Mutating an antibody against a halobacterial ArsR regulator

An aspartate, set between a proline and a glycine on a loop, is the landmark of this site on an ArsR family transcriptional regulator from Halobacteria. The binder is an antibody Fv whose heavy and light chains both reach that residue. All structures and outcomes here are computed, and none has been checked by experiment.

Target: MTDVRFENGKRVIQRWDTVFSAVAAEPRRQLLVSLLDASPDGTVPLPESAINPNVPANPGTLEQELYHEHLPILADSGFIEWTVDPLVAARGPRFEEVAIVFDALHGVAGEIPDSLVVGCQRLERERQLSGDTGSDSRGRF

Starting design: VH: QVQLVQSGAEVKKPGASVKVSCKAFGYTFTDYYIHWVRQAPGQGLEWVGWIDPLTGKTNYAQKFQGRVTMTRDTSISTAYMELSRLRSDDTAVYYCARRDPEVLVNAIWGQGTMVTVSS VL: DIQMTQSPSSVSASVGDRVTIACRASESVGNELNWYQQRPGKAPQLLIYAASYLLSGVPSRFSGSGSGTDFTLTINSLQPEDFATYYCQQDYSDPRTFGGGTKLEIK

This is the structural model for those sequences.
């Protein structure tokens, strides 16, 4: 095994760990989905774009969590860029690496177990569209 | 210093094609979309489209679908806009632009390339 | 496509005057509205982003306001360098459409 092949394997493993860490929190998942829905070189407002509409949230508390935790995690990995005034986010240069997770899940939305879907209005709509047509729906989580 | 430098003025006949270049300096070229905007003499600004230099994906205004092709060469940090089947109303200054990461809005513009279409 | 309508198309004004330029979107763009200044023969220059935020280095006599569909650029106490053409642009969706422009001329 060459040194180049070994070093590339390490980088791939680390990038996958980074991707899964990025999606391991609901505010980060909501923000990433909002960015998928928006124009690719556009921005989305915060905290609004990170709110799960099915879960009550204090916008001021969420805004602080975004500023201190979630936005830095996503930005350090290159998945987003963001500003403070106004508080907005945009796709970063490595956004496609995290987007693949959502594309894959959207493709199998009808097969996702009830424990991960029921109670989430967006995911329930995605399941209905997938089961209704059987075609690849571009619904989002 | 971040800078976009465009190719020089072009004069073309109707029915021909033109390819305008936009060379990026001072940043990682694949990190930012390149937008193209044109302005006919004495008229307003018109968005043509964008290219993502990382993936090569594009999005064009409907008016230009089928006539515009945006490409890039990442080895020389250069974006291109090609407009085919030129008409006299394609006479315009063509600008490239990218966003400023401090504000996430297009604030870095090339100097513009005048394309004149005349018989 | 979101259509952007600017008014007036031109304004004659004197140094020291207050000028107001209106921009209307055909559907809501939230606060994703930018203002550009363009001098003859030059590329557009960003003045205001997100409806009301001044780009660093832009004089405080410029201000922006509005949200949704109705937006205003105000220039207090015009200076000689302010005579240019002004464009609004929505940044909410593709195509990223511009208003028709407002030419500000010396009276």
């Amino acid at each position: 095994m060459t040194d180049v092949r070994f070093e590339n394997g390490k980088r791939v493993i680390q990038r996958w760990d980074t991707v899964f860490s990025a999606v391991a929190a609901e505010p980060r998942r909501q923000l990433l989905v909002s960015l998928l829905d928006a124009s690719p070189d556009g921005t989305v407002p915060l905290p609004e774009s990170a709110i799960n509409p099915n879960v009550p949230a204090n916008p001021g508390t969420l805004e602080q969590e975004l500023y201190h935790e979630h936005l830095p995690i996503l930005a350090d990995s290159g998945f987003i860029e963001w500003t403070v005034d106004p508080l907005v986010a945009a796709r970063g240069p490595r956004f496609e690496e995290v987007a693949i997770v959502f594309d894959a899940l959207h493709g199998v939305a009808g097969e996702i177990p009830d424990s991960l879907v029921v109670g989430c209005q967006r995911l329930e709509r995605e399941r209905q569209l997938s089961g209704d047509t059987g075609s690849d729906s571009r619904g989002r989580f | 210093q971040v800078q976009l430098v465009q190719s020089g003025a072009e004069v073309k006949k109707p029915g021909a094609s033109v390819k305008v270049s936009c060379k990026a300096f001072g940043y990682t070229f694949t990190d930012y979309y390149i937008h193209w905007v044109r302005q006919a003499p004495g008229q307003g600004l018109e968005w043509v489209g964008w290219i993502d230099p990382l993936t090569g994906k594009t999005n064009y205004a409907q008016k230009f679908q089928g006539r515009v092709t945006m490409t890039r060469d990442t080895s020389i940090s250069t974006a291109y806009m090609e407009l085919s089947r030129l008409r006299s109303d394609d006479t315009a200054v063509y600008y490239c632009a990218r966003r400023d990461p401090e504000v996430l809005v297009n604030a870095i513009w090339g100097q513009g390339t005048m394309v004149t279409v005349s018989s | 496509d979101i259509q952007m309508t600017q008014s007036p198309s031109s304004v004659s004004a004197s140094v020291g005057d207050r000028v107001t330029i209106a921009c209307r979107a055909s559907e809501s763009v939230g606060n994703e509205l930018n203002w550009y200044q363009q001098r003859p023969g030059k590329a557009p220059q960003l003045l205001i982003y997100a409806a009301s935020y001044l780009l660093s280095g832009v004089p405080s006599r410029f201000s922006g306001s509005g949200s949704g569909t109705d937006f205003t650029l105000t220039i207090n106490s015009l200076q000689p360098e302010d005579f240019a053409t002004y464009y609004c642009q929505q940044d909410y969706s593709d195509p990223r459409t511009f208003g028709g422009g407002t030419k500000l001329e010396i009276k």

Numbering runs sequentially along each chain, not by an antibody scheme. In the starting design, that aspartate, target Asp41, forms a salt bridge with heavy-chain Arg99 and hydrogen-bonds to heavy-chain His35. CDR-H3 also lies against target strands, while the light chain meets loop residues including the target's Ser39, Thr43 and Pro86. Each mutant is made from, and compared with, the best design so far.

Mutant 1. Heavy-chain L104F replaces a CDR-H3 leucine that rests against target Thr43, Glu81, Trp82, Thr83 and Ala90. The mutant is predicted to bind far more weakly. No reliable complex emerges, perhaps because a rigid ring cannot fit where the leucine does.

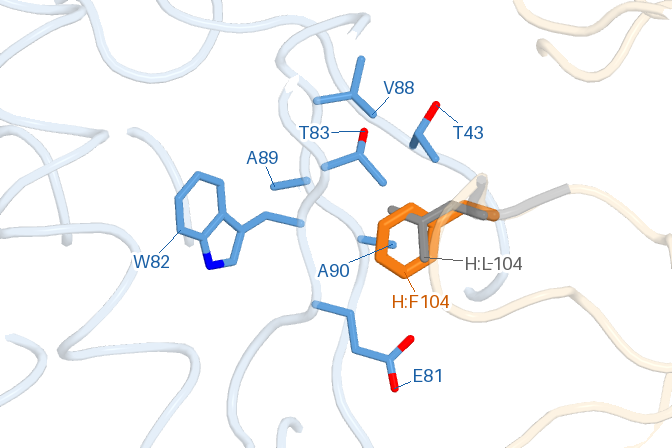
Heavy-chain L104F laid onto the earlier pose, with the old side chain gray, the new one orange and target residues, including Thr43 and Trp82, blue. Here and below, any dashes link polar atoms that lie close in one sampled model; some don't hold up in repeat predictions, and the text doesn't count them.

Mutant 2. Heavy-chain L104V shortens the same leucine, which spans target Thr43 and the neighboring strands. This is predicted to weaken binding greatly, and the antibody's placement becomes uncertain. Valine is still aliphatic, but it branches closer to the backbone and may lack the reach.

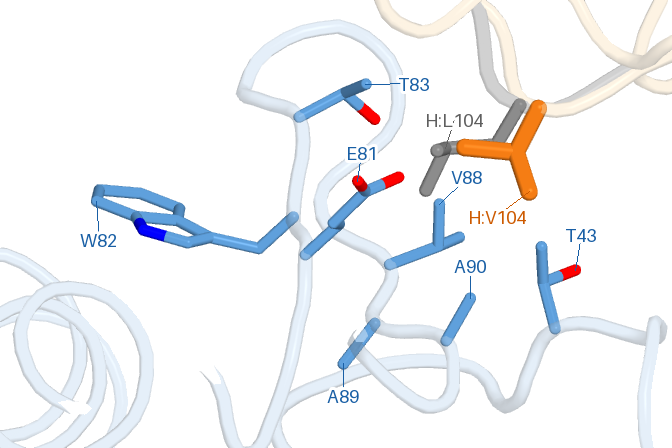
Heavy-chain L104V overlaid on the earlier pose, beside target Thr43, Trp82 and Ala90.

Mutant 3. Heavy-chain Y32Q changes a CDR-H1 tyrosine that only grazes target Glu81. It is predicted to be strongly deleterious, with no dependable binding mode. So slight a contact does not explain the loss.

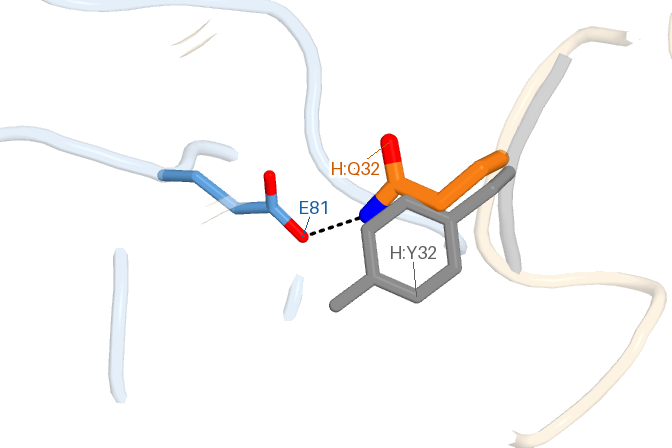
Heavy-chain Y32Q with target Glu81.

Mutant 4. Heavy-chain L104W puts the largest side chain in place of the leucine lying along target Glu81 to Thr83. The mutant is predicted to bind much worse. Its position on the target is unresolved, and the indole is plausibly too bulky for this spot.

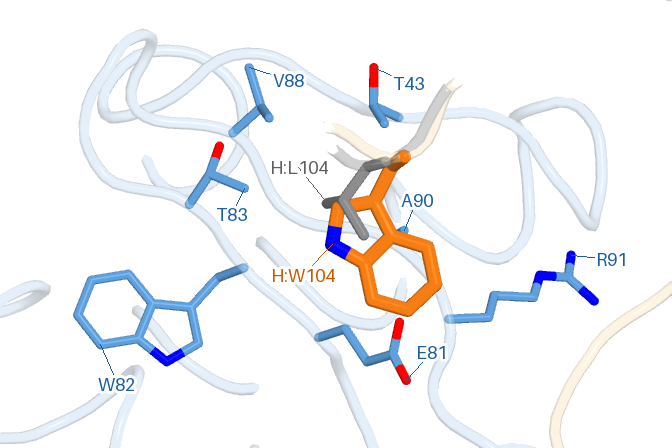
Heavy-chain L104W superimposed on the earlier pose, with target Glu81, Trp82 and Arg91.

Mutant 5. Light-chain S93I alters a CDR-L3 serine with no consistent target contact. It is far inferior by the score and yields no trustworthy complex. Direct contacts offer no explanation, though isoleucine might distort the loop that presents light-chain Asp94 and Arg96.

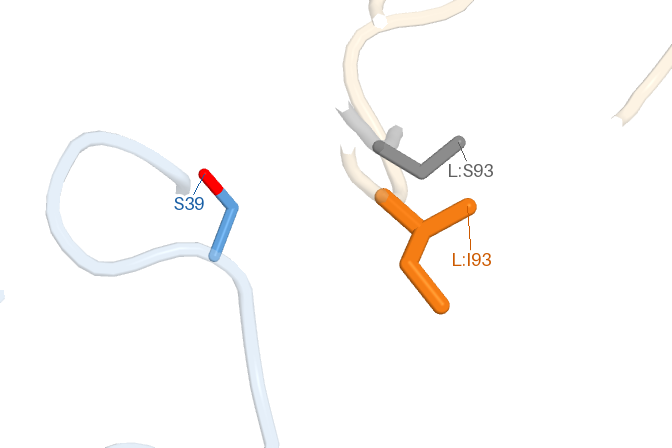
Light-chain S93I with target Ser39.

Mutant 6. Heavy-chain Y32K swaps the tyrosine at the edge of target Glu81 for lysine. The mutant is predicted to bind more tightly and becomes the best design so far. Heavy-chain Lys32 forms a salt bridge with that glutamate. Since neutral glutamine fares badly here, the gain probably comes from the positive charge rather than from removing the ring.

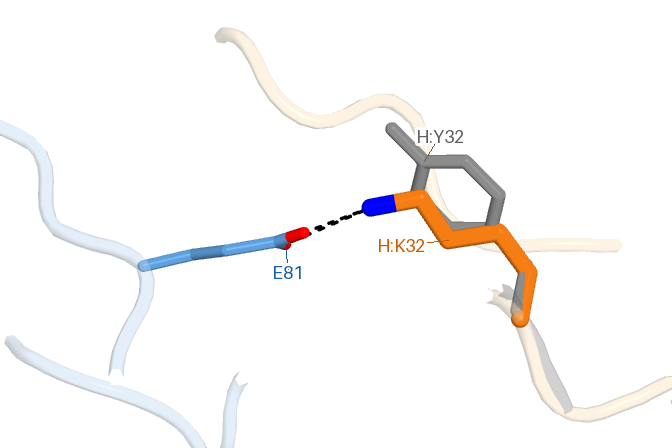
Heavy-chain Y32K with target Glu81.

Mutant 7. Heavy-chain L104Y replaces the leucine, still nestled against target Thr43 and the strands, with tyrosine. This is predicted to weaken binding sharply, and no convincing pose remains. With all three aromatics and valine losing, the surface seems to select for leucine's size and shape.

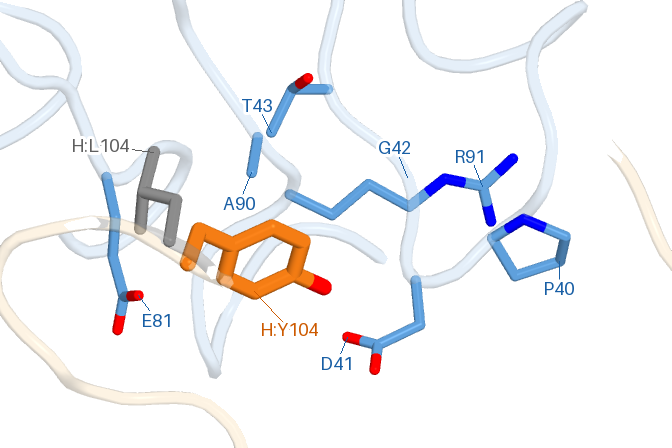
Heavy-chain L104Y laid onto the earlier pose, near target Asp41, Thr43 and Glu81.

Mutant 8. Heavy-chain E102Y changes a CDR-H3 glutamate that just brushes target Thr83. The mutant is predicted to bind worse. Tyrosine makes the same marginal contact, while heavy-chain Leu104 loses its packing against target Ala90. The ring may shift the loop without adding anything useful.

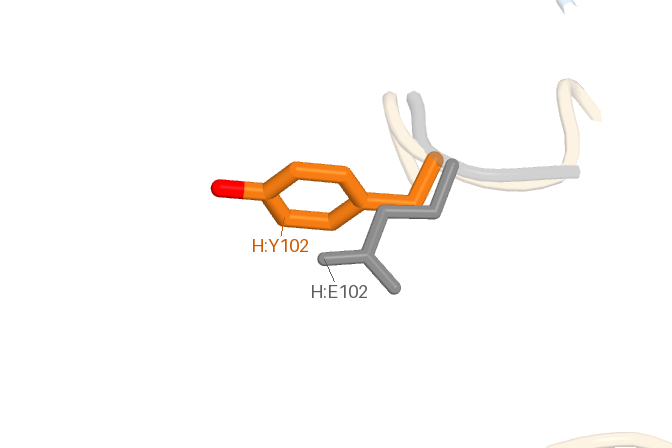
Heavy-chain E102Y, with no target residue close enough to draw.

Mutant 9. Heavy-chain Y33W enlarges the CDR-H1 ring that sits against target Pro40 and Asp41. It is predicted to be highly deleterious. The complex cannot be modelled with confidence, which suggests that tryptophan fits poorly beside this loop.

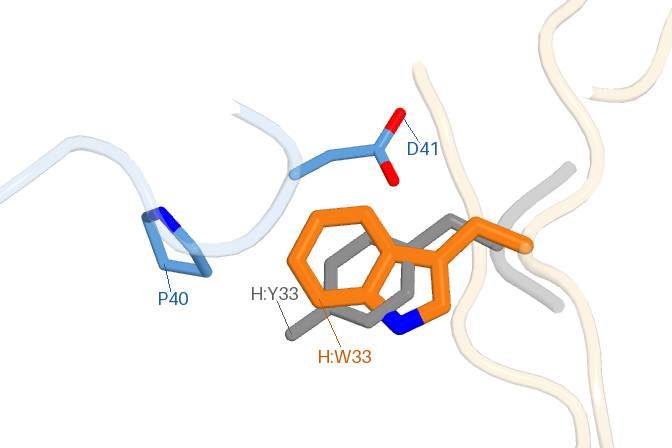
Heavy-chain Y33W with target Pro40 and Asp41.

Mutant 10. Light-chain R96W replaces a CDR-L3 arginine that hydrogen-bonds to target Ser39. The mutation is predicted to strengthen binding and is carried forward with heavy-chain Y32K. Tryptophan keeps a hydrogen bond to the serine and packs against target Asp41, whose backbone gains a hydrogen bond from heavy-chain Arg99. The indole likely helps by supplying both a donor and a broad packing surface.

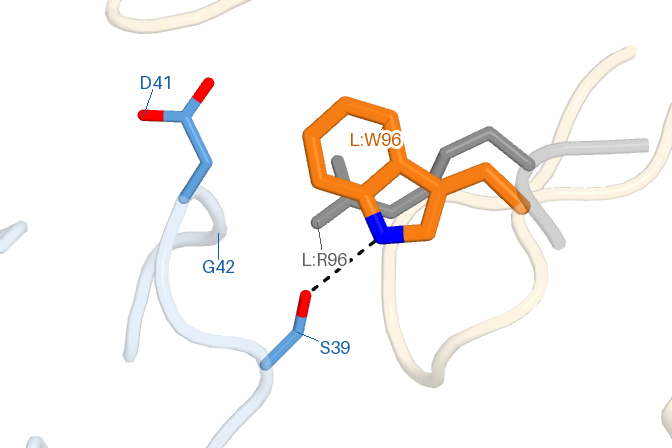
Light-chain R96W with target Ser39, Asp41 and Gly42.

Mutant 11. Light-chain D94E lengthens a CDR-L3 aspartate that also hydrogen-bonds to target Ser39. This mutant is predicted to bind more weakly. Glutamate retains the bond and adds packing, but light-chain Trp96 loses its own bond to the serine, and heavy-chain Arg99 releases the backbone of target Asp41. The extra methylene may push this network out of alignment.

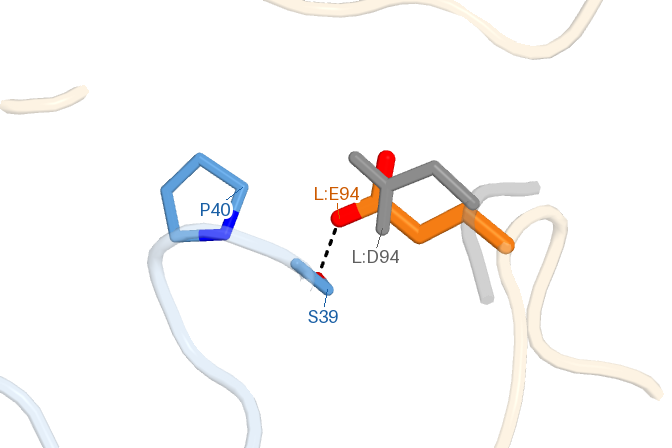
Light-chain D94E with target Ser39 and Pro40.

Mutant 12. Light-chain L55Y changes a CDR-L2 leucine that makes no lasting contact with the target. It is predicted to be neutral and is not kept. Tyrosine does not engage the target either, which probably accounts for the result.

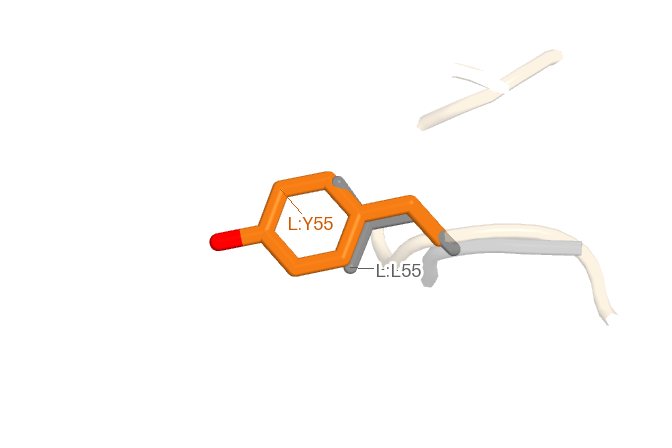
Light-chain L55Y, with no target residue near enough to show.

Mutant 13. Light-chain D91G removes a CDR-L3 side chain that scarcely meets target Gly42. The mutant is predicted to bind about as well, so aspartate stays. Glycine only skims target Ser39 and Gly42. Heavy-chain Arg99 loses its bond to the target's Asp41 backbone, and light-chain Ala50 comes away from target Pro86, apparently at little cost.

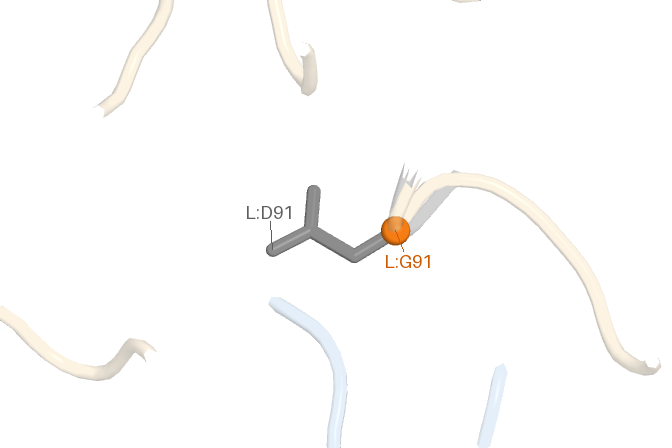
Light-chain D91G, with no target residue within drawing distance.

Mutant 14. Light-chain Y53H shrinks the CDR-L2 ring lying against target Asp85 and Pro86. The two designs are about equal by the score, and tyrosine is retained. Histidine preserves the packing and hydrogen-bonds to target Asp85, while heavy-chain Leu104 loses touch with target Ala90. Either ring seems adequate for this loop.

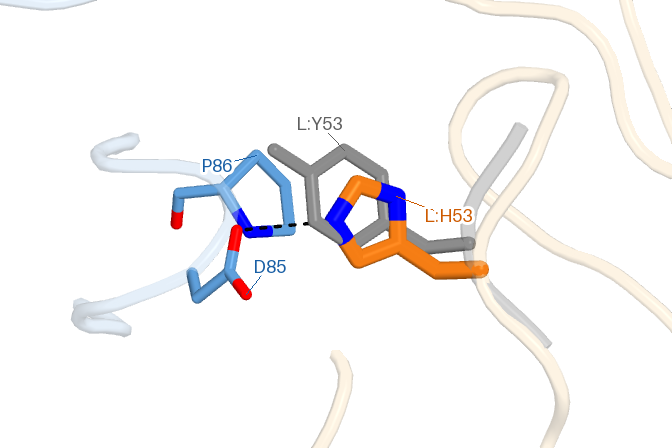
Light-chain Y53H with target Asp85 and Pro86.

Mutant 15. Heavy-chain Y33N trades the tyrosine covering target Pro40 and Asp41 for a small amide. The mutant is predicted to bind far worse. Asparagine hydrogen-bonds to target Asp41 and packs against it, as heavy-chain His35 now does, and heavy-chain Asp52 is no longer near the like charge of target Glu96. However, the asparagine misses target Pro40, heavy-chain Leu104 leaves target Ala90, and light-chain Ala50 leaves target Pro86. New polar contacts apparently cannot replace a well-sized ring on the proline.

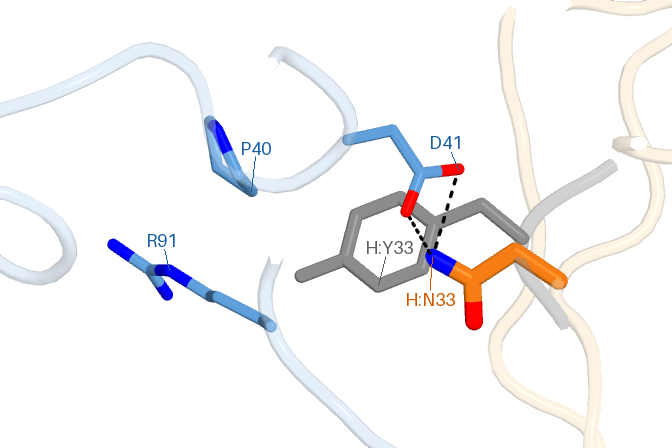
Heavy-chain Y33N with target Pro40, Asp41 and Arg91.

Mutant 16. Light-chain E32N replaces a CDR-L1 glutamate that now makes only a glancing contact with target Thr43. It is predicted to bind better and is kept. Asparagine hydrogen-bonds to both the side chain and backbone of that threonine, likely helped by an amide's ability to donate as well as accept. This seems to outweigh losing the bond from heavy-chain Arg99 to the target's Asp41 backbone and the packing of light-chain Ala50 on target Pro86.

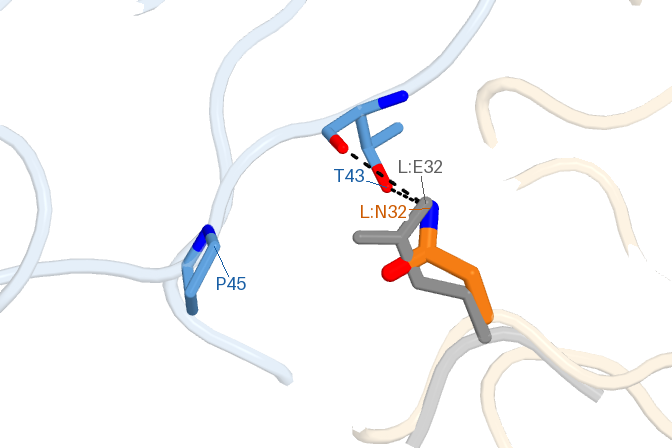
Light-chain E32N with target Thr43 and Pro45.

The best design overall combines heavy-chain Y32K with light-chain E32N/R96W. It has a confidently modelled interface and is predicted to bind far more tightly than the start.

Final design: VH: QVQLVQSGAEVKKPGASVKVSCKAFGYTFTDKYIHWVRQAPGQGLEWVGWIDPLTGKTNYAQKFQGRVTMTRDTSISTAYMELSRLRSDDTAVYYCARRDPEVLVNAIWGQGTMVTVSS VL: DIQMTQSPSSVSASVGDRVTIACRASESVGNNLNWYQQRPGKAPQLLIYAASYLLSGVPSRFSGSGSGTDFTLTINSLQPEDFATYYCQQDYSDPWTFGGGTKLEIK

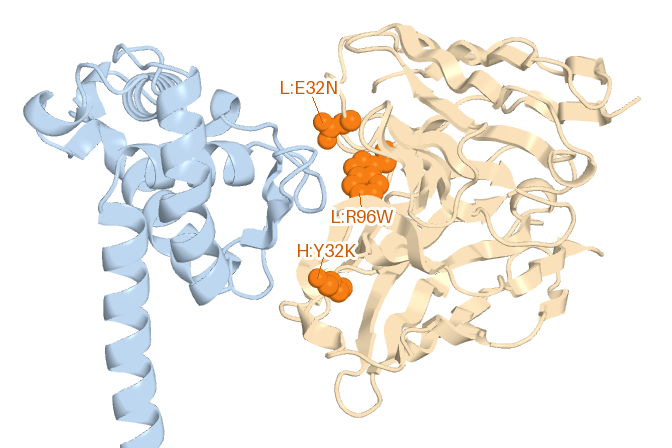
The final complex, with the target pale blue, the antibody pale orange and the side chains that differ from the start as orange spheres.

The predictions favor a binder that surrounds the target loop from Ser39 to Thr43. Heavy-chain Tyr33 and Trp50 lay rings against target Pro40, while heavy-chain His35 and Arg99 give target Asp41 polar partners. The light chain does best with a short acid at 94 for target Ser39, an indole at 96 that both bonds and packs, and a small amide at 32 for target Thr43.

On the strands, the predictions favor positive charge at target Glu81, supplied by heavy-chain Lys32 and Arg99, and leucine at heavy-chain 104. Either tyrosine or histidine at light-chain 53 suits target Asp85 and Pro86. In the heavy chain, they argue against aromatics or valine at 104, tryptophan or asparagine at 33, glutamine at 32 and tyrosine at 102. In the light chain, they disfavor a longer acid at 94 and isoleucine at 93, even though the serine there has no firm hold on the target.